# Mutating an antibody Fv against a VRR-NUC domain-containing protein

Target sequence: MREKQVEQALVKAVKARGGICPKFVSPGLSGVPDRLVLMPNRKMGFVEVKAPGKKPRALQLYRMKQLTDLGFKCFVLDEVEQIPALIEKIGGGDV

Starting Fv, with its heavy and light chains each numbered sequentially: VH: EVQLVQSGAEVKKPGASVKVSCKASGYTFTDYVMHWVRQAPGQGLEWIGGIDPEERKAYYRRKFQGRVTMTADTSTSTVYMELSSLRSEDTAVYYCARDDIIIENLSPFLPYWGQGTLVTVSS VL: DVQVTQSPSSLSASVGDRVTITCRSSQSLLDSNGANSLSWYLHKPGKAPQLLIYDASTRASGVPDRFSGSGSGTDFTLTISSLQPEDFATYYCLQDRPMGKTFGQGTKVEIK

Structure prediction before any mutation:
Amino acid sequence: MREKQVEQALVKAVKARGGICPKFVSPGLSGVPDRLVLMPNRKMGFVEVKAPGKKPRALQLYRMKQLTDLGFKCFVLDEVEQIPALIEKIGGGDV
Amino acid sequence: EVQLVQSGAEVKKPGASVKVSCKASGYTFTDYVMHWVRQAPGQGLEWIGGIDPEERKAYYRRKFQGRVTMTADTSTSTVYMELSSLRSEDTAVYYCARDDIIIENLSPFLPYWGQGTLVTVSS
Amino acid sequence: DVQVTQSPSSLSASVGDRVTITCRSSQSLLDSNGANSLSWYLHKPGKAPQLLIYDASTRASGVPDRFSGSGSGTDFTLTISSLQPEDFATYYCLQDRPMGKTFGQGTKVEIK
């Protein structure tokens, strides 16, 4: 319920900045982050959306760490106020 | 205040099994992974595995796969570690430890530890 | 598997000495989010391990400021700026992944 508000705000903010924010679903790989944030110029990040104050479960943390070890950016989003900085970190990446 | 209280010392014979408990209080039990770490006499710390008490899913270091079982009882906020086919080299102090993570960069750490449980395996 | 190696294995020191312990990882611990997933622990006989430093350099709550951590990637250092009587212990670094943790072999700090 509160998580849905945070998720909807993310999708809206990404769209407003020229990106898309599809759900990420992987039946063969448990614990993947909820959302992809895809921005212009091949910028992207994985986002796990949580209700305010909630932490990712152990398998979700494992998957996010696995992704960051491979060089992909991952974020936990539990407050709407975090969204502008999150998108900047995704689009602020060099190379 | 976070507290992790473990069961008392055990003496076992080779080939037996031991089940150590760790009762948690002072936080939401299902929000954090509980890890098990041991130290044999004269040796360093060794990670055994961990359990997600919400999903009741456990993950073990390969060395212990097949001999260790971790379980969680959410009604008593207690995790258990059972080690089977005991050998003399399994003599150690066994610790439970609760994880935490830095949300901003996902760096994990172990801020809270139980008092330890001595398991002695001797003939 | 990631291996971590501490140096030295033991040392003798006096109260007031500056102590430096190193930890080297077989793989870089720096990830794309900027985390160095390495932490430092103090362990005394008969006591539970105590967290000192996490994310390579962040001091845990309640840990005195004489303890500091530094380094990134593969090379990390724990420094005790002025050793106190309560600091004689064994110190461990930990390569800390949610599902795959590796401790260093430990560094024993003894009274000279």

All structures and outcomes here are predicted by a model, and none has been measured.

## The light-chain loops

What does light L29E/M99G do, given that light Leu29 grazes target Lys65 and light Met99 rests against target Tyr62?

Prediction: Modelled binding is greatly reduced, and the starting Fv remains the working design. The mutant cannot be placed reliably on the target, so contacts cannot show which mutation is responsible.

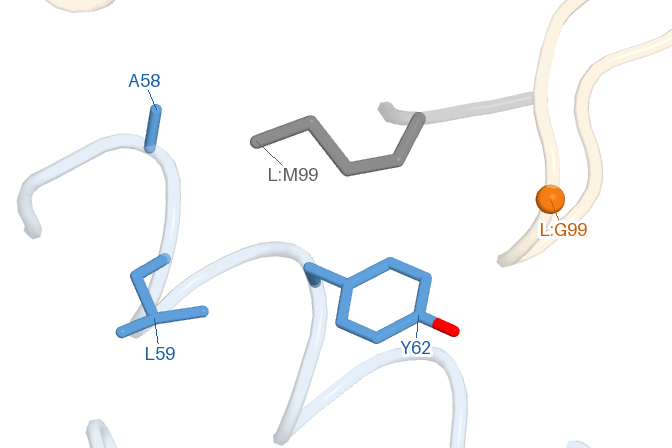
Light M99G overlaid on the earlier pose near target Ala58, Leu59 and Tyr62, with the old side chain gray, the new residue orange and the target blue. Dashes in these pictures mark polar contacts in a single prediction; only those that persist from model to model count as bonds in the text.

Light Ser32 hydrogen-bonds to the backbone of target Thr68 and Phe72 and touches target Gly71. What follows from light S32G?

Prediction: Computed binding is improved, and this becomes the working design. Glycine keeps only the backbone-to-backbone bond with Thr68. Heavy Pro108 gains contact with target Lys65, while heavy Val33 and Asp52 ease away from target Ala58. Losing the side chain may let the loop settle more comfortably against the target's backbone.

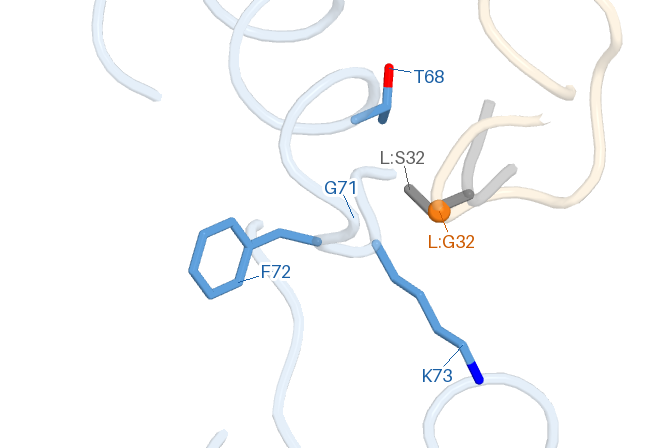
Light S32G beside target Thr68, Gly71 and Phe72.

## Heavy CDR3 and light CDR1

Heavy Leu106 lies against target Met64 and Cys74, and light Gly32 bonds to target Thr68. How does heavy L106Y/light G32V fare?

Prediction: Expected binding is sharply reduced, with no dependable pose. Both mutations add bulk, so crowding at either site is plausible.

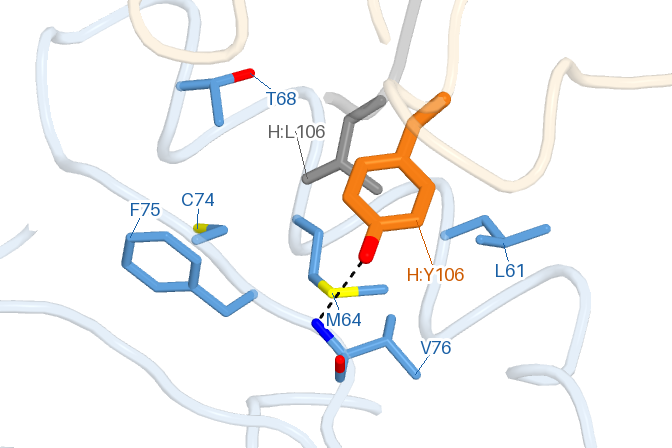
Heavy L106Y among target Leu61, Met64 and Cys74.

What about heavy L106W/light S37Y, which replaces the same leucine and a serine hydrogen-bonded to target Lys65?

Prediction: Again, modelled binding is greatly reduced, and the Fv's placement is uncertain. One or both rings may not fit, and the serine's bond may be missed.

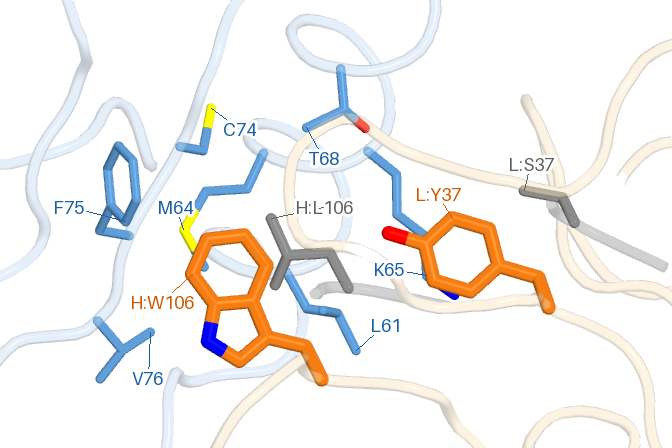
Heavy L106W/light S37Y with target Met64, Lys65 and Cys74.

## Around the target helix

Heavy Asp31 brushes target Lys55 and Ala58, while light Arg97 forms a salt bridge with target Asp69. What does heavy D31V/light R97N change?

Prediction: Computed binding is reduced. Heavy Val31 meets Lys55, and heavy Asp52 and Glu54 gain contact with target Ala58 and Arg57, respectively. However, light Asn97 has no steady partner, and heavy Pro108 leaves target Lys65. The lost charge pair may outweigh the gains, although it is not tested alone.

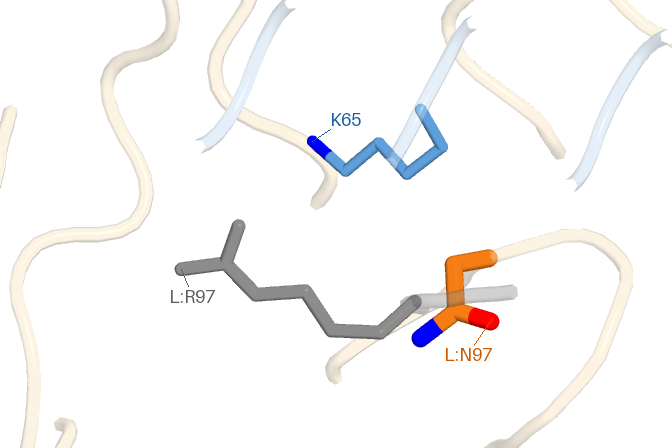
Light R97N and target Lys65, with the old binder overlaid on the new pose.

Light Ala60 makes no lasting target contact, whereas light Pro98 sits against target Tyr62, Lys65 and Gln66. What happens with light A60E/P98V?

Prediction: The pair reduces modelled binding. Light Glu60 finds no partner, and light Val98 only skims target Asp69. Lost packing against the helix is a possible cause, but an indirect effect of the glutamate cannot be excluded.

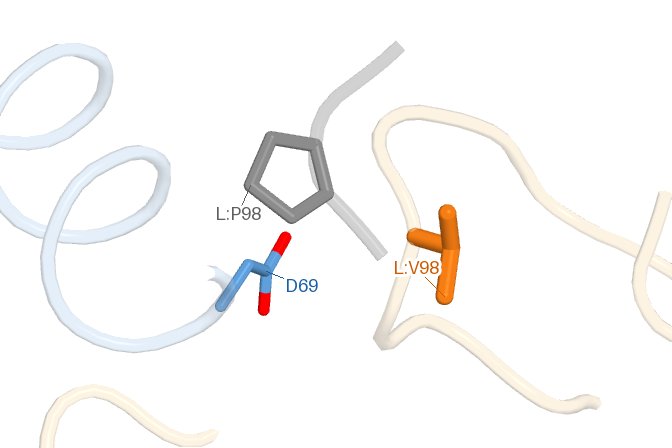
Light P98V and target Asp69, with the old binder overlaid on the new pose.

Heavy Glu55 forms a salt bridge with target Arg57, and light Gly32 bonds to target Thr68. What comes of heavy E55D/light G32S?

Prediction: Expected binding is strongly reduced, and no reliable pose emerges. Serine allowed a pose in the starting Fv, so the shorter acid may contribute by reaching Arg57 less easily.

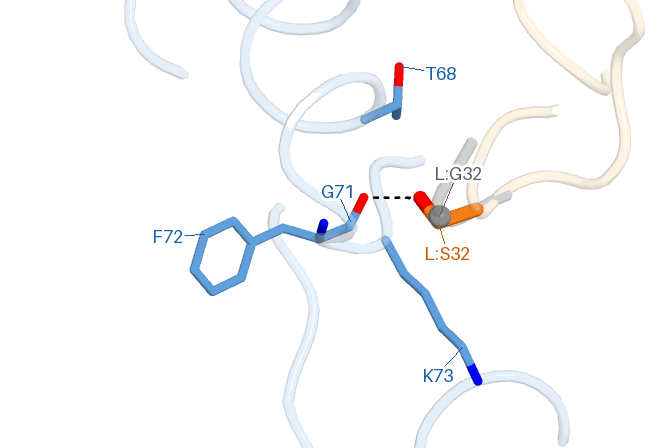
Light G32S beside target Thr68, Gly71 and Phe72.

What does heavy L106Y do alone, replacing the leucine that touches target Met64 and Cys74?

Prediction: Computed binding is reduced. Tyrosine keeps both contacts, adds target Leu61, Lys65, Thr68 and Val76, and hydrogen-bonds to the Val76 backbone. These gains do not explain the result. Perhaps the ring strains the fit, or burying its hydroxyl costs more than the bond returns.

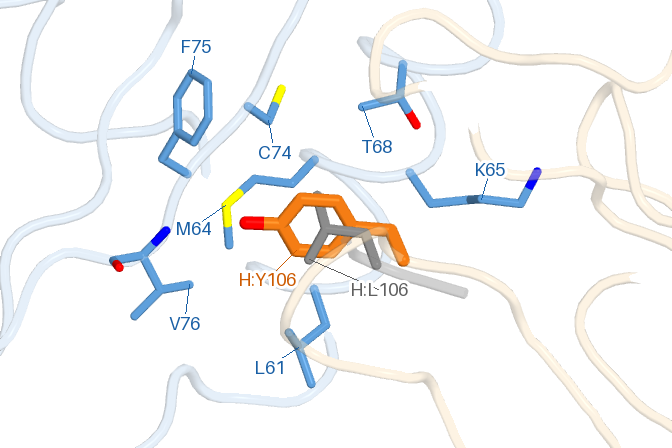
Heavy L106Y among target Met64, Cys74 and Val76.

Heavy Val33 scarcely reaches target Ala58, and light Pro98 contacts target Tyr62, Lys65 and Gln66. How does heavy V33W/light P98V fare?

Prediction: Modelled binding is improved, and both mutations enter the working design. Heavy Trp33 leans against Tyr62, while light Val98 touches Tyr62 and Gln66 and bonds through its backbone to target Asp69. Since P98V also appeared in a poorer mutant, its value may depend on its partner, with tryptophan perhaps steadying the fit around Tyr62.

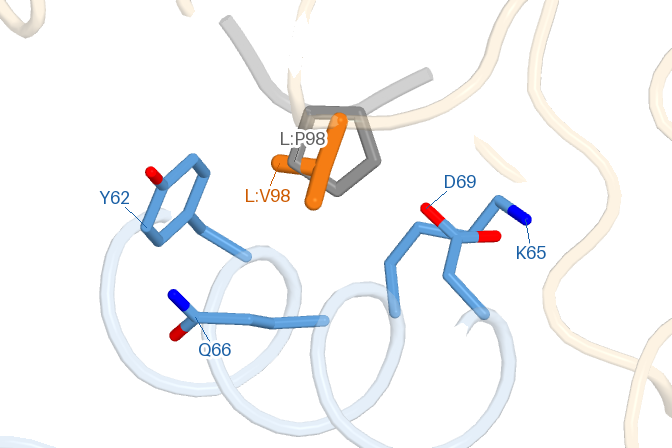
Light P98V with target Tyr62, Lys65, Gln66 and Asp69.

## The helix and the loop that follows it

With heavy Trp33 against target Tyr62 and light Gly32 bonded to target Thr68, what does heavy W33P/light G32D do?

Prediction: Expected binding is greatly reduced, leaving no trustworthy pose. Proline removes the aromatic surface and may distort its loop, while aspartate may put a negative charge beside the target's backbone oxygens.

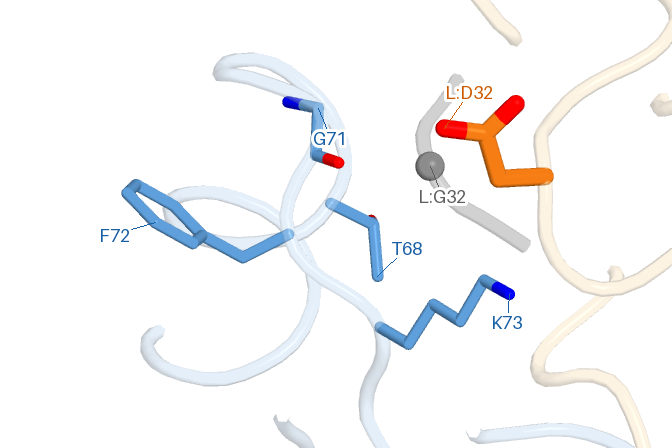
Light G32D beside target Thr68, Gly71 and Phe72.

Heavy L106V/light G32K shortens the leucine touching target Met64 and Cys74 and replaces the glycine at target Thr68. What is the effect?

Prediction: This mutant's computed binding is much reduced, and its pose is unresolved. Valine may underfill the hydrophobic patch, or lysine may crowd the light-chain loop.

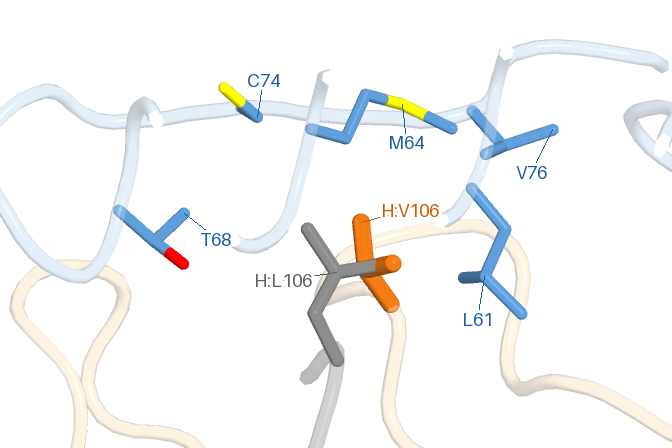
Heavy L106V among target Leu61, Met64 and Cys74.

Heavy Pro108 rests against target Lys65. What does heavy P108Q do?

Prediction: Modelled binding is essentially unchanged, and the working design keeps proline. Glutamine only brushes target Tyr62 and Lys65. Light Asp31 loses its hydrogen bond to target Thr68, and light Asn33 its packing there, but Asp31 also escapes the like charge of target Asp69. These effects may cancel.

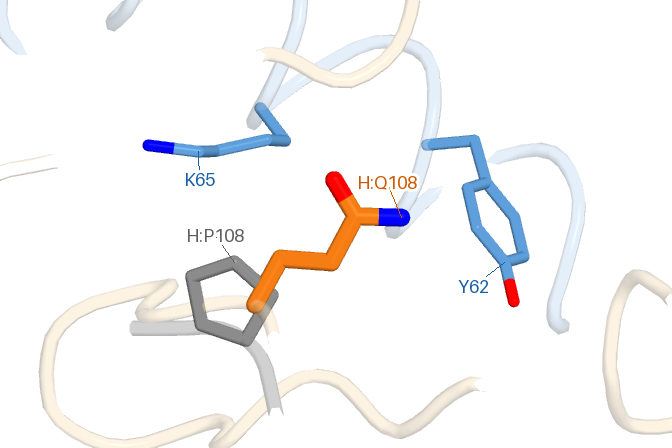
Heavy P108Q near target Tyr62 and Lys65.

What happens when light G32H alone replaces the glycine bonded to target Thr68?

Prediction: This single mutation sharply reduces expected binding, and the model cannot settle on a pose. With glycine also preferred to serine, the site appears to have little room for a side chain.

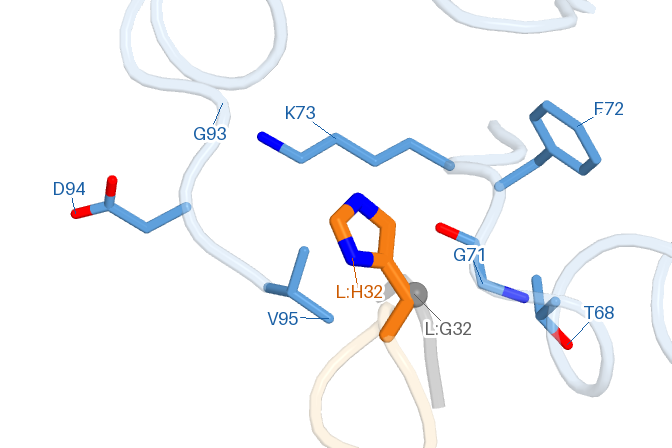
Light G32H with target Thr68, Gly71, Phe72 and Lys73.

Next to that glycine, light Asn33 touches target Thr68 and hydrogen-bonds to the backbone of target Cys74. How does light G32K/N33I fare?

Prediction: Computed binding is greatly reduced, with no credible placement. Lysine probably meets the same shortage of space, and isoleucine's side chain cannot make the asparagine's bond.

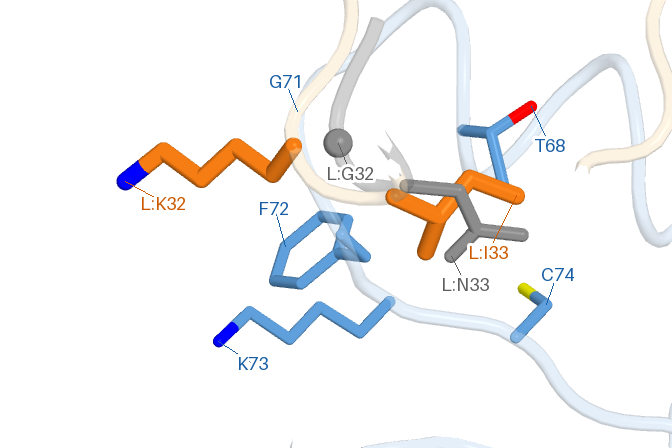
Light G32K/N33I overlaid on the earlier pose near target Thr68, Gly71 and Cys74.

## Around target Arg57, Leu61 and Lys65

Heavy Ile101 contacts target Leu61, while light Met99 now has no steady partner. What does heavy I101F/light M99P bring?

Prediction: Modelled binding is improved, and the working design takes both mutations. Heavy Phe101 spans target Leu61 and Lys65, and heavy Asp100 gains a salt bridge to target Lys55. The ring plausibly covers more nonpolar surface, including the lysine's carbon chain. Light Pro99 makes no lasting contact but could stiffen its loop, so the credit cannot be assigned.

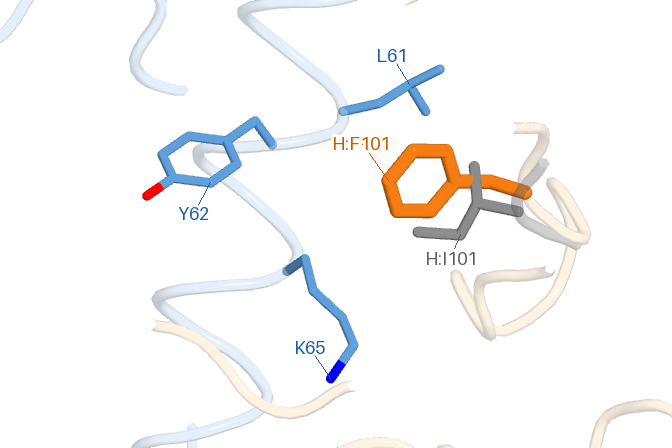
Heavy I101F with target Leu61, Tyr62 and Lys65.

Heavy Glu54 forms a salt bridge with target Arg57, and light Ser37 hydrogen-bonds to target Lys65. What follows from heavy E54W/light S37Q?

Prediction: Expected binding is strongly reduced. Heavy Trp54 lies against Arg57 without balancing its charge, and light Gln37 merely grazes target Lys65 and Asp69. Losing either polar interaction could account for the drop.

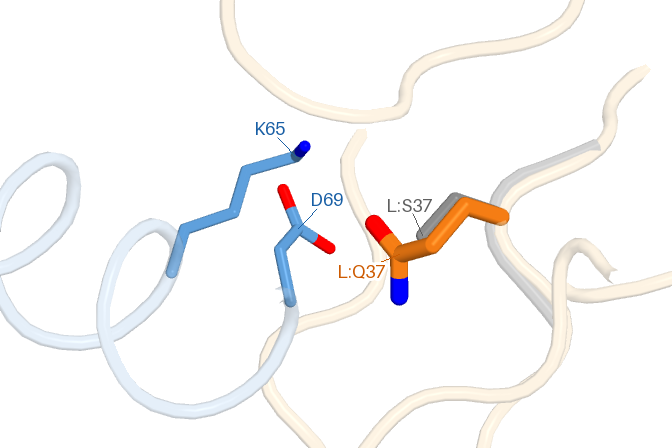
Light S37Q near target Lys65 and Asp69.

## What the target wants from a binder

The best design carries heavy V33W/I101F and light S32G/P98V/M99P. Its predicted binding is greatly improved over the start, and its interface is modelled with confidence.

Final sequence: VH: EVQLVQSGAEVKKPGASVKVSCKASGYTFTDYWMHWVRQAPGQGLEWIGGIDPEERKAYYRRKFQGRVTMTADTSTSTVYMELSSLRSEDTAVYYCARDDFIIENLSPFLPYWGQGTLVTVSS VL: DVQVTQSPSSLSASVGDRVTITCRSSQSLLDGNGANSLSWYLHKPGKAPQLLIYDASTRASGVPDRFSGSGSGTDFTLTISSLQPEDFATYYCLQDRVPGKTFGQGTKVEIK

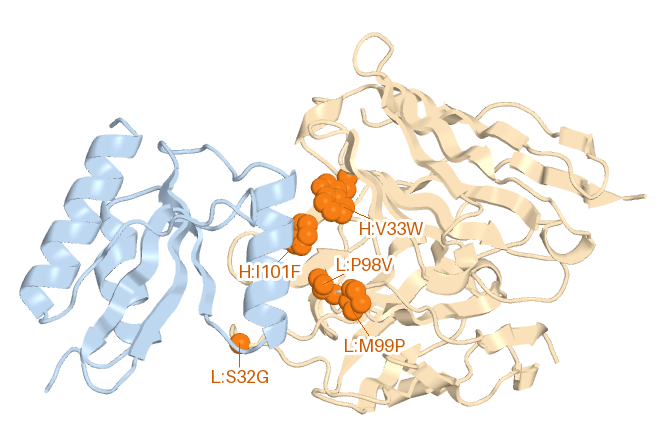
The final complex, with the target pale blue, the binder pale orange and side chains that differ from the start as orange spheres.

The predictions favor nonpolar cover along the target helix: aromatic heavy Trp33 at target Ala58 and Tyr62, heavy Phe101 at target Leu61 and Lys65, and light Val98 at target Tyr62, Lys65 and Gln66. Each arrived in a double mutant, so its individual worth is uncertain. At target Met64 and Cys74, heavy Leu106 is preferred to tyrosine despite touching less.

They also favor glycine at light position 32, where the two backbones meet, and keeping the surrounding polar contacts. Heavy Glu54 and Asp100 supply acids for target Arg57 and Lys55, while light Asn33, Ser37 and Arg97 hydrogen-bond to target Cys74, Lys65 and Asp69, respectively. The changes to avoid are a side chain at light position 32 and, on evidence mostly from paired mutations, resizing heavy Leu106 or giving up those polar partners.